# Nanobody design against a Sinorhizobium/Ensifer CSD domain-containing protein

Target sequence: MITGTIMRFDFNRGYGFVKPEDGSRAVYVDARALYRSGIKSIFPGQTFRFEIWKDEKGRIAARNLRL

Starting nanobody, numbered sequentially: EVQLVESGGGLVQPGGSLRLSCAASGGTISNAVMGWFRQAPGKEREFVAAILVRYALVAYADSVKGRFTISADNSKNTAYLQMNSLKPEDTAVYYCAKYGRYGPADWGQGTLVTVSS

The two are predicted to dock like this:
């Protein structure tokens, strides 16, 4: 698992990005991933532990997010 | 075109509670972002809360965090705002909005909330 900070989440588009604390490339996260992780509310600067995976569209994305 | 009708406003003492409703017709809210905004006399309309209904993902303005709860009921095509621990500075006309492609697009007429001194 990797620790990172949500930068911006666009509610209208349903996605955002998590910046890993190790300085690596920001990782895509969407409302479905948050829902499956049990995350019900978000705010800028919120920290998560998460896994990186390659989704169905080939994107490098976050899943299994935990506070 | 979606029509939104707010209700539940009124006069309440500081520390009190109110529940606002926003009934939608002419379109479903189940895949929408619904929001609550408020406008105090002499001020610009400000964001209060939003919900991405499909996933029940919520966000709040800092000034209402911990006191207000946004929710939605798909079976009633209605969004709600539960307001607890009300303060005089919460006095405003509260508006419900359904977001379009570029942000809030459809608006209700508003419901007045007065929190007396």
């Amino acid at each position: 698992m990797i620790t990172g900070t949500i930068m911006r989440f666009d509610f209208n588009r349903g996605y955002g990005f998590v910046k890993p604390e190790d300085g690596s490339r920001a990782v895509y996260v969407d409302a479905r991933a948050l829902y499956r992780s049990g995350i019900k509310s978000i705010f800028p600067g919120q920290t998560f532990r998460f896994e990186i995976w390659k989704d169905e569209k080939g994107r490098i994305a976050a899943r299994n997010l935990r506070l | 075109e979606v029509q939104l009708v707010e209700s539940g406003g009124g006069l309440v003492q500081p520390g009190g509670s109110l529940r606002l409703s926003c009934a939608a017709s002419g379109g479903t809210i189940s895949n929408a972002v619904m929001g609550w905004f408020r406008q105090a006399p002499g001020k610009e309309r400000e964001f209060v809360a939003a919900i991405l209904v499909r996933y029940a993902l919520v966000a709040y303005a800092d000034s209402v965090k911990g006191r207000f709860t946004i929710s939605a009921d798909n079976s009633k095509n209605t969004a709600y705002l539960q307001m607890n621990s009300l303060k005089p500075e919460d006095t405003a006309v509260y508006y419900c909005a359904k977001y379009g492609r570029y942000g809030p697009a459809d608006w209700g007429q508003g419901t007045l909330v007065t929190v007396s001194s």

All structures and effects on binding here are computed predictions, not measurements.

## Mutant 1

Do the binder replacements Tyr55 to Trp, Tyr99 to Trp and Tyr102 to Asp strengthen predicted binding over the starting reference?

Result: Yes, and all three enter the reference. In CDR2, Trp55 covers the same target helix residues as tyrosine: Ala31, Arg32 and Tyr35. In CDR3, both tyrosines only graze target Asn12, whereas Trp99 packs against it and Asp102 forms a salt bridge with target Arg13. Binder Arg101 gains a backbone hydrogen bond to Arg13. Individual contributions cannot be separated.

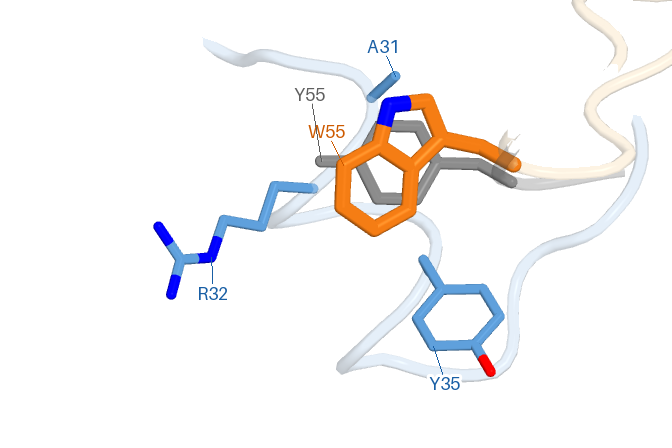
Tyr55 to Trp beside target Ala31, Arg32 and Tyr35, with the old side chain gray, the new orange and the target blue. Dashes in these pictures mark polar contacts in a single prediction; the description keeps to bonds found in a majority of the models.

## Mutant 2

Tighter or looser binding after Trp55 to Phe, Ala56 to Gly and Val58 to Lys?

Result: Looser, by prediction, so the reference stands. Phe55 keeps the helix contacts, and position 56 still brushes target Lys40. Lys58 retains backbone hydrogen bonds to target Lys40 and Ile42 but loses valine's packing on Ser41. The bond from binder Arg101 to target Arg13 also disappears.

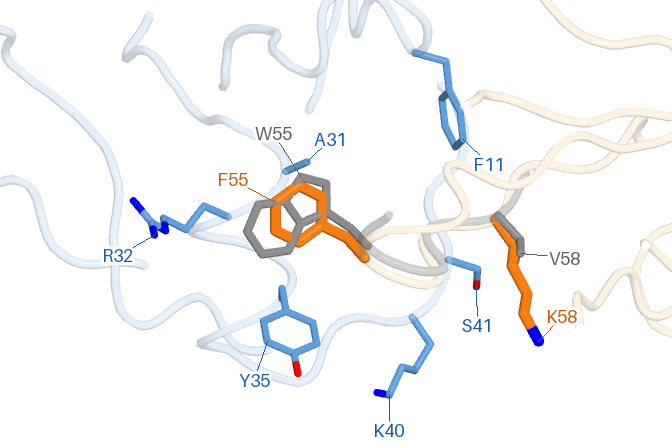
Val58 to Lys and Trp55 to Phe, with target Arg32, Tyr35, Lys40 and Ser41.

## Mutant 3

Is the Gly100 to Tyr mutant worse at binding than the reference?

Result: Yes, it is predicted to be worse and is dropped. The backbone hydrogen bond to target Asn12 survives, but the ring adds no contact, and neighboring Arg101 loses its bond to target Arg13. Glycine's flexibility may suit this part of CDR3.

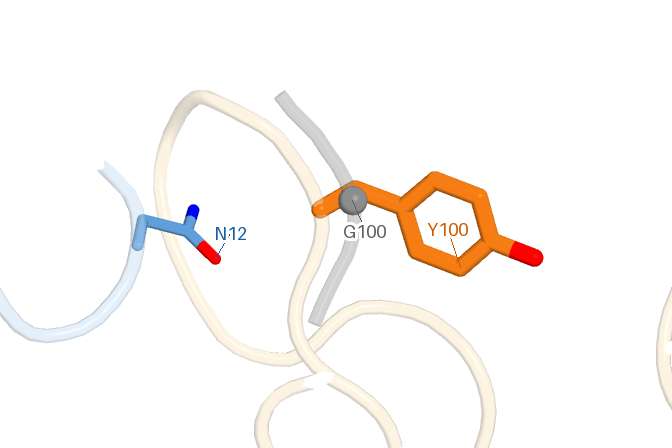
Gly100 to Tyr beside target Asn12.

## Mutant 4

Do Leu57 to Phe, Arg101 to Lys and Asp102 to Phe strengthen binding?

Result: No, predicted binding is far weaker, and the binder cannot be placed reliably. In the reference, Leu57 sits against target Phe9, Phe11, Leu34, Lys40 and Ile42, where a rigid ring may fit poorly. Phe102 also gives up the charge that pairs with target Arg13.

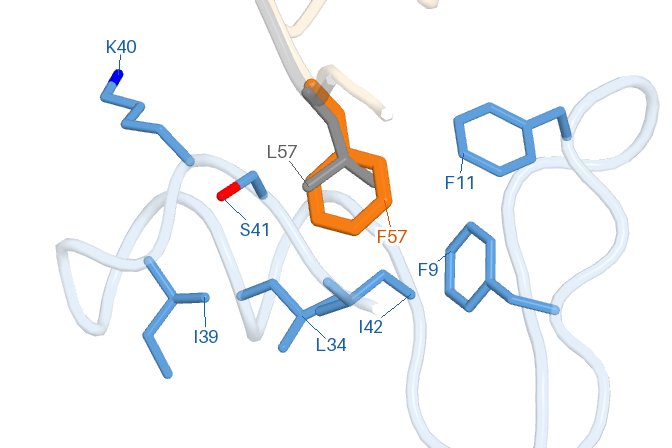
Leu57 to Phe among target Phe9, Phe11, Leu34 and Ile42.

## Mutant 5

Tighter or looser after Trp55 to Thr, Ala56 to Leu and Gly100 to Tyr?

Result: Much looser in the model, with no dependable pose. Threonine is probably too small to cover the target helix as Trp55 does, and Tyr100 is already unfavorable alone.

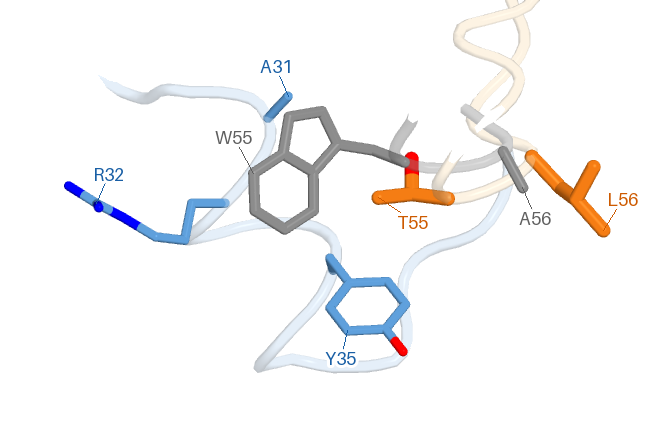
Trp55 to Thr and Ala56 to Leu near target Ala31, Arg32 and Tyr35.

## Mutant 6

Is binding worse with Ala56 to Glu, Leu57 to Arg and Gly103 to Gln?

Result: Yes, it is predicted to be far worse, and the placement is uncertain. Ala56 and Gly103 hardly touch the target, so the likeliest cause is putting a charge into the largely hydrophobic site of Leu57.

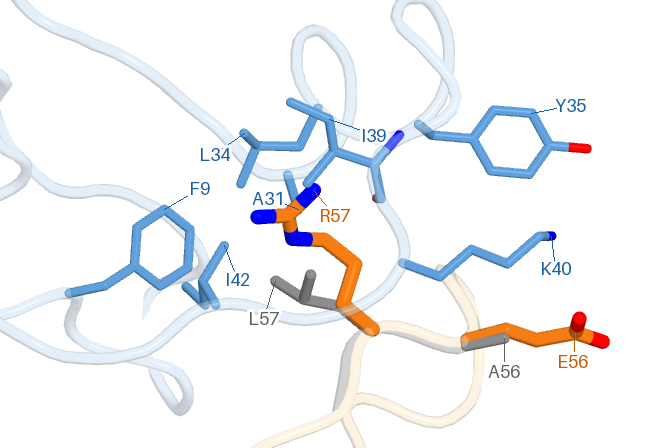
Leu57 to Arg and Ala56 to Glu, laid onto the earlier design's pose near target Phe9, Leu34, Lys40 and Ile42.

## Mutant 7

Does Val58 to Gly strengthen binding?

Result: Yes, predicted binding improves, and Gly58 joins the reference. The backbone hydrogen bonds to target Lys40 and Ile42 need no side chain and persist. Binder framework Tyr60 takes over valine's packing on target Ser41, suggesting that glycine allows a closer fit to this loop. Arg101 loses its bond to target Arg13 here too, so that bond seems dispensable.

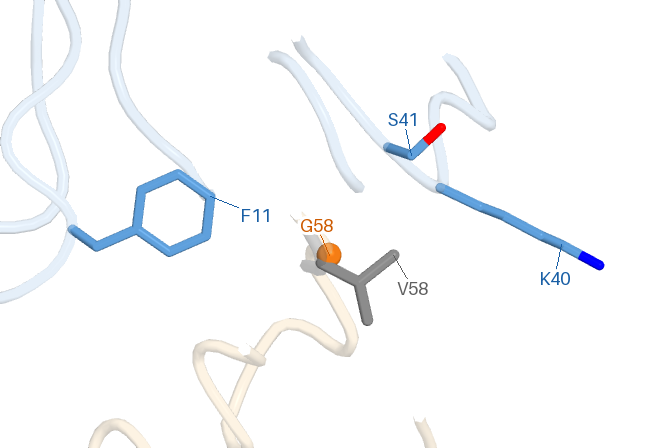
Val58 to Gly with target Phe11, Lys40 and Ser41.

## Mutant 8

Tighter or looser after Val33 to Leu, Ala56 to Arg and Ala105 to Ser?

Result: Tighter, as modelled, and all three are carried forward. In CDR1, the longer Leu33 keeps valine's contact with target Phe11 and also reaches Asn12, a plausible source of the gain. Arg56 skims target Tyr35 as well as Lys40, while position 105 still makes no steady contact. Binder Leu52 stops packing on Phe11.

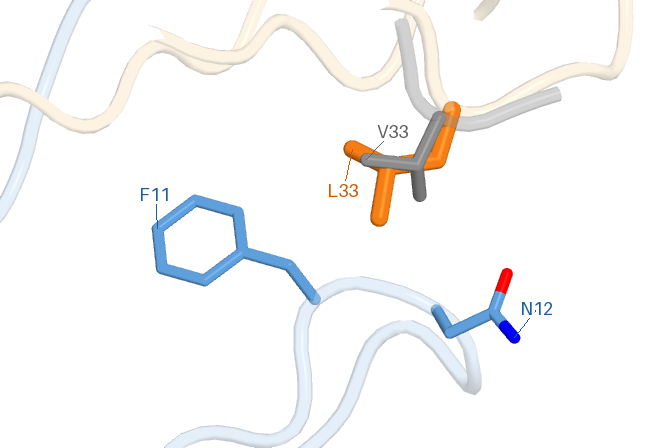
Val33 to Leu beside target Phe11 and Asn12.

## Mutant 9

Is binding worse with Leu52 to Tyr, Gly58 to Asp and Gly100 to Arg?

Result: Yes, far worse by prediction, with no trustworthy pose. Leu52 only grazes target Phe11, Gly14 and Ala31, but tyrosine may not fit there. Both glycines bond to the target through their backbones, so added side chains could crowd those contacts.

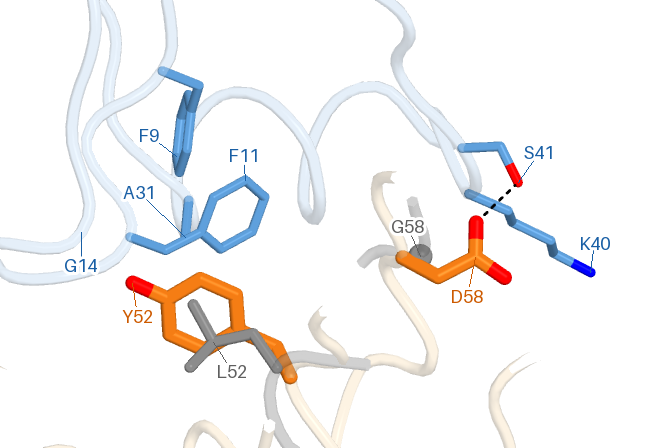
Gly58 to Asp and Leu52 to Tyr, with target Phe11, Gly14, Lys40 and Ser41.

## Mutant 10

Does Leu33 to Trp strengthen binding?

Result: No, predicted binding falls sharply, and no convincing complex emerges. Valine and leucine both pack on target Phe11 from this position, so tryptophan probably exceeds the available space.

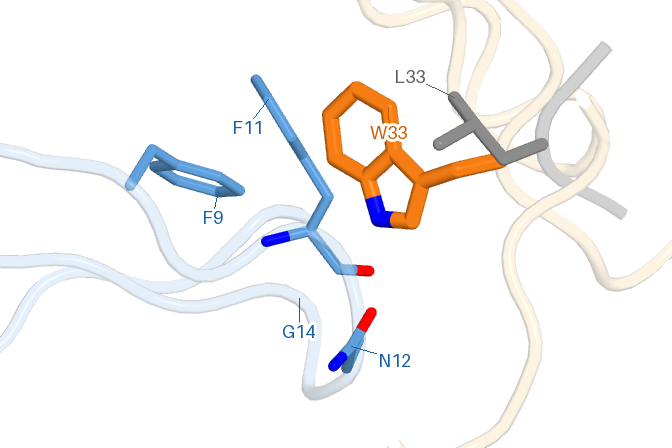
Leu33 to Trp near target Phe9, Phe11, Asn12 and Gly14.

## Mutant 11

Tighter or looser after Trp55 to Phe, Arg56 to Gly and Gly58 to Val?

Result: Much looser, by prediction. Phe55 keeps the helix contacts, but Gly56 no longer reaches target Tyr35. Val58 packs on target Ser41 in place of binder Tyr60 and loses the backbone bond to target Ile42. New packing of binder Leu57 on target Lys40 apparently does not compensate.

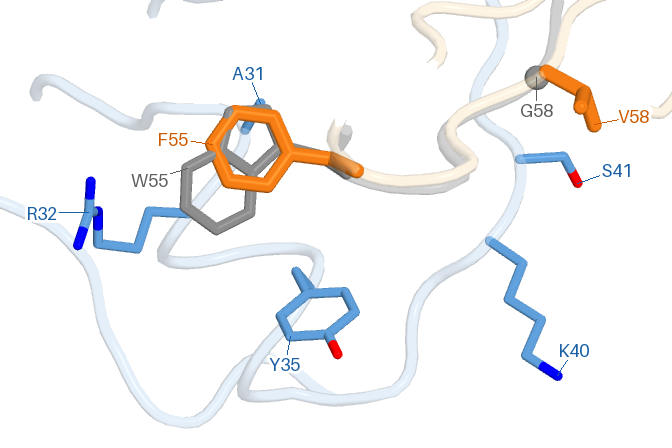
Gly58 to Val and Trp55 to Phe, with target Arg32, Tyr35, Lys40 and Ser41.

## Mutant 12

Is binding worse with Leu33 to Thr, Gly58 to Ile and Arg101 to Asp?

Result: Yes, the model makes it far worse. The short, polar Thr33 only brushes target Phe11 and Asn12. Ile58 keeps both backbone bonds, but binder Tyr60 again leaves target Ser41. The lost packing may outweigh a new backbone hydrogen bond from Asp101 to target Arg13.

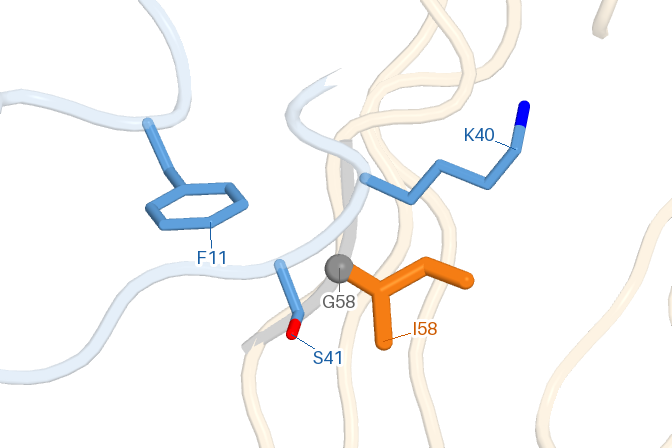
Gly58 to Ile with target Phe11, Lys40 and Ser41.

## Mutant 13

Do Trp55 to Tyr, Arg56 to Ala and Gly58 to Val strengthen binding?

Result: No, predicted binding is far weaker, without a reliable pose. These replacements restore the starting CDR2, undoing parts of three earlier gains. The contacts do not explain why the pose fails, since the starting design binds in the model with these residues.

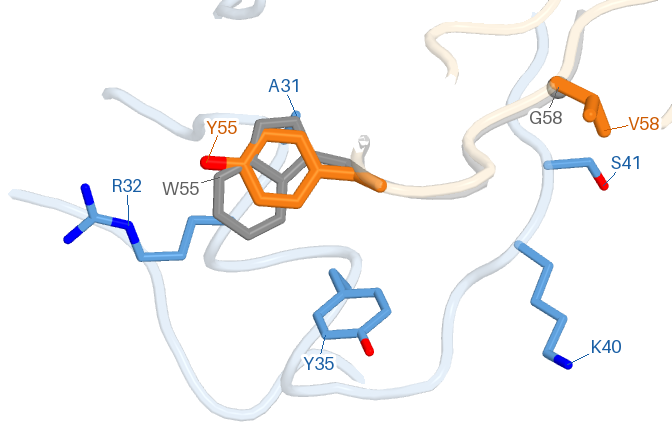
Gly58 to Val and Trp55 to Tyr near target Arg32, Tyr35, Lys40 and Ser41.

## Mutant 14

Tighter or looser after Leu52 to Asn, Arg56 to Ser and Gly100 to Tyr?

Result: Far looser in the prediction, with the binding position unresolved. Asn52 puts a polar group near target Phe11, and Ser56 shortens the reach toward target Tyr35. Either could add to the cost of Tyr100.

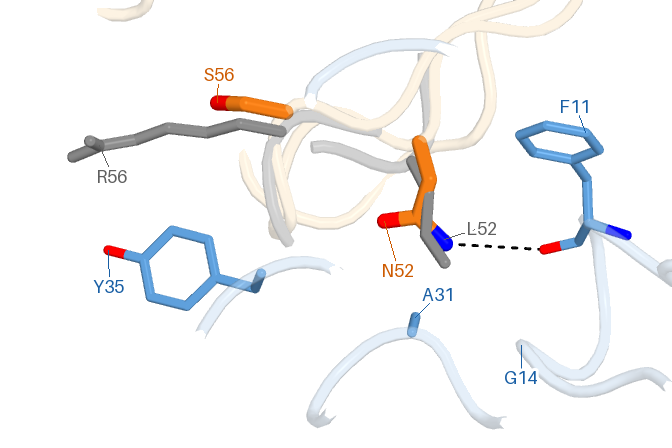
Leu52 to Asn and Arg56 to Ser near target Phe11, Gly14, Ala31 and Tyr35.

## Mutant 15

Is the Arg101 to Leu mutant worse at binding?

Result: Yes, it is predicted to be far worse. Arginine lightly touches target Asn12 and Arg13, while leucine makes no lasting contact. Such faint contacts do not explain so large a loss; arginine may help shape CDR3.

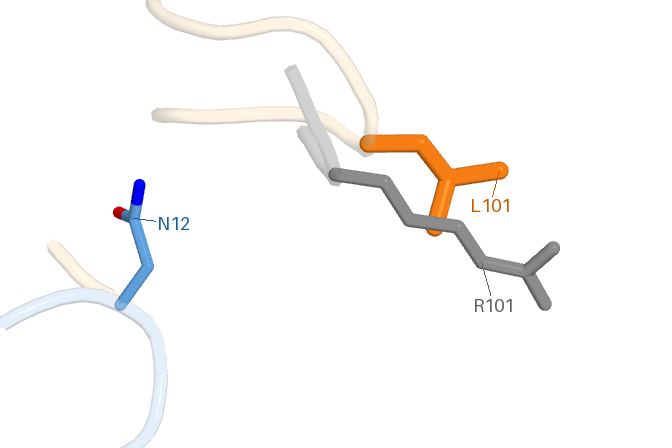
Arg101 to Leu near target Asn12.

## Mutant 16

Do Leu52 to Ile, Gly58 to Thr and Gly100 to Val strengthen binding?

Result: No, modelled binding is much weaker, and no credible pose remains. All three new side chains branch next to the backbone, which may hinder the hydrogen bonds from position 58 to target Lys40 and Ile42, and from position 100 to target Asn12.

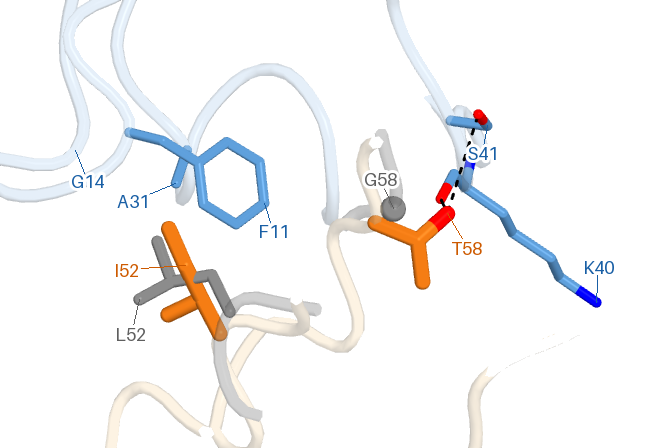
Gly58 to Thr and Leu52 to Ile, with target Phe11, Gly14, Lys40 and Ser41.

## What the target wants

Mutant 8 is the best design overall, with a confidently modelled interface and far better predicted binding than the start. It carries Leu33, Trp55, Arg56, Gly58, Trp99, Asp102 and Ser105.

Final sequence: EVQLVESGGGLVQPGGSLRLSCAASGGTISNALMGWFRQAPGKEREFVAAILVRWRLGAYADSVKGRFTISADNSKNTAYLQMNSLKPEDTAVYYCAKWGRDGPSDWGQGTLVTVSS

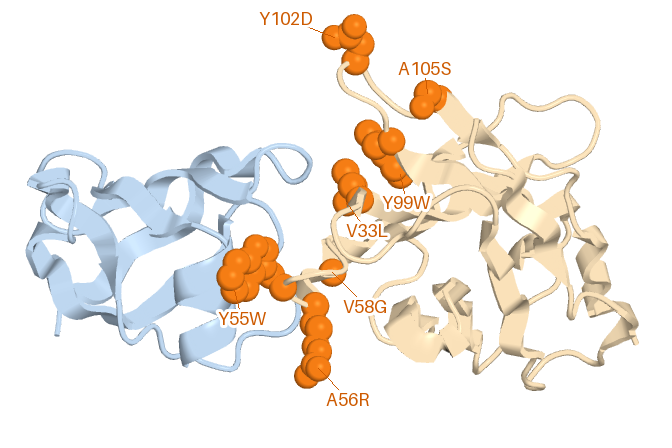
The final complex, with the target pale blue, the binder pale orange and side chains that differ from the start as orange spheres.

The predictions favor modest hydrophobic side chains around target Phe11: binder Leu33, Ala59 and Leu57, the last also reaching Phe9, Leu34, Ser41 and Ile42. They favor a large aromatic at binder position 55 against the target helix, and Trp99 against target Asn12, although neither replacement is tested alone.

Glycine is preferred where the binder's backbone makes the hydrogen bonds. Gly58 pairs with target Lys40 and Ile42, apparently making room for Tyr60 on Ser41, and Gly100 bonds to target Asn12.

Single replacements argue for avoiding tryptophan at binder position 33, valine at 58, tyrosine at 100 and leucine in place of Arg101. Combined replacements suggest, less firmly, avoiding a charge or ring at 57 and leaving Leu52 unchanged.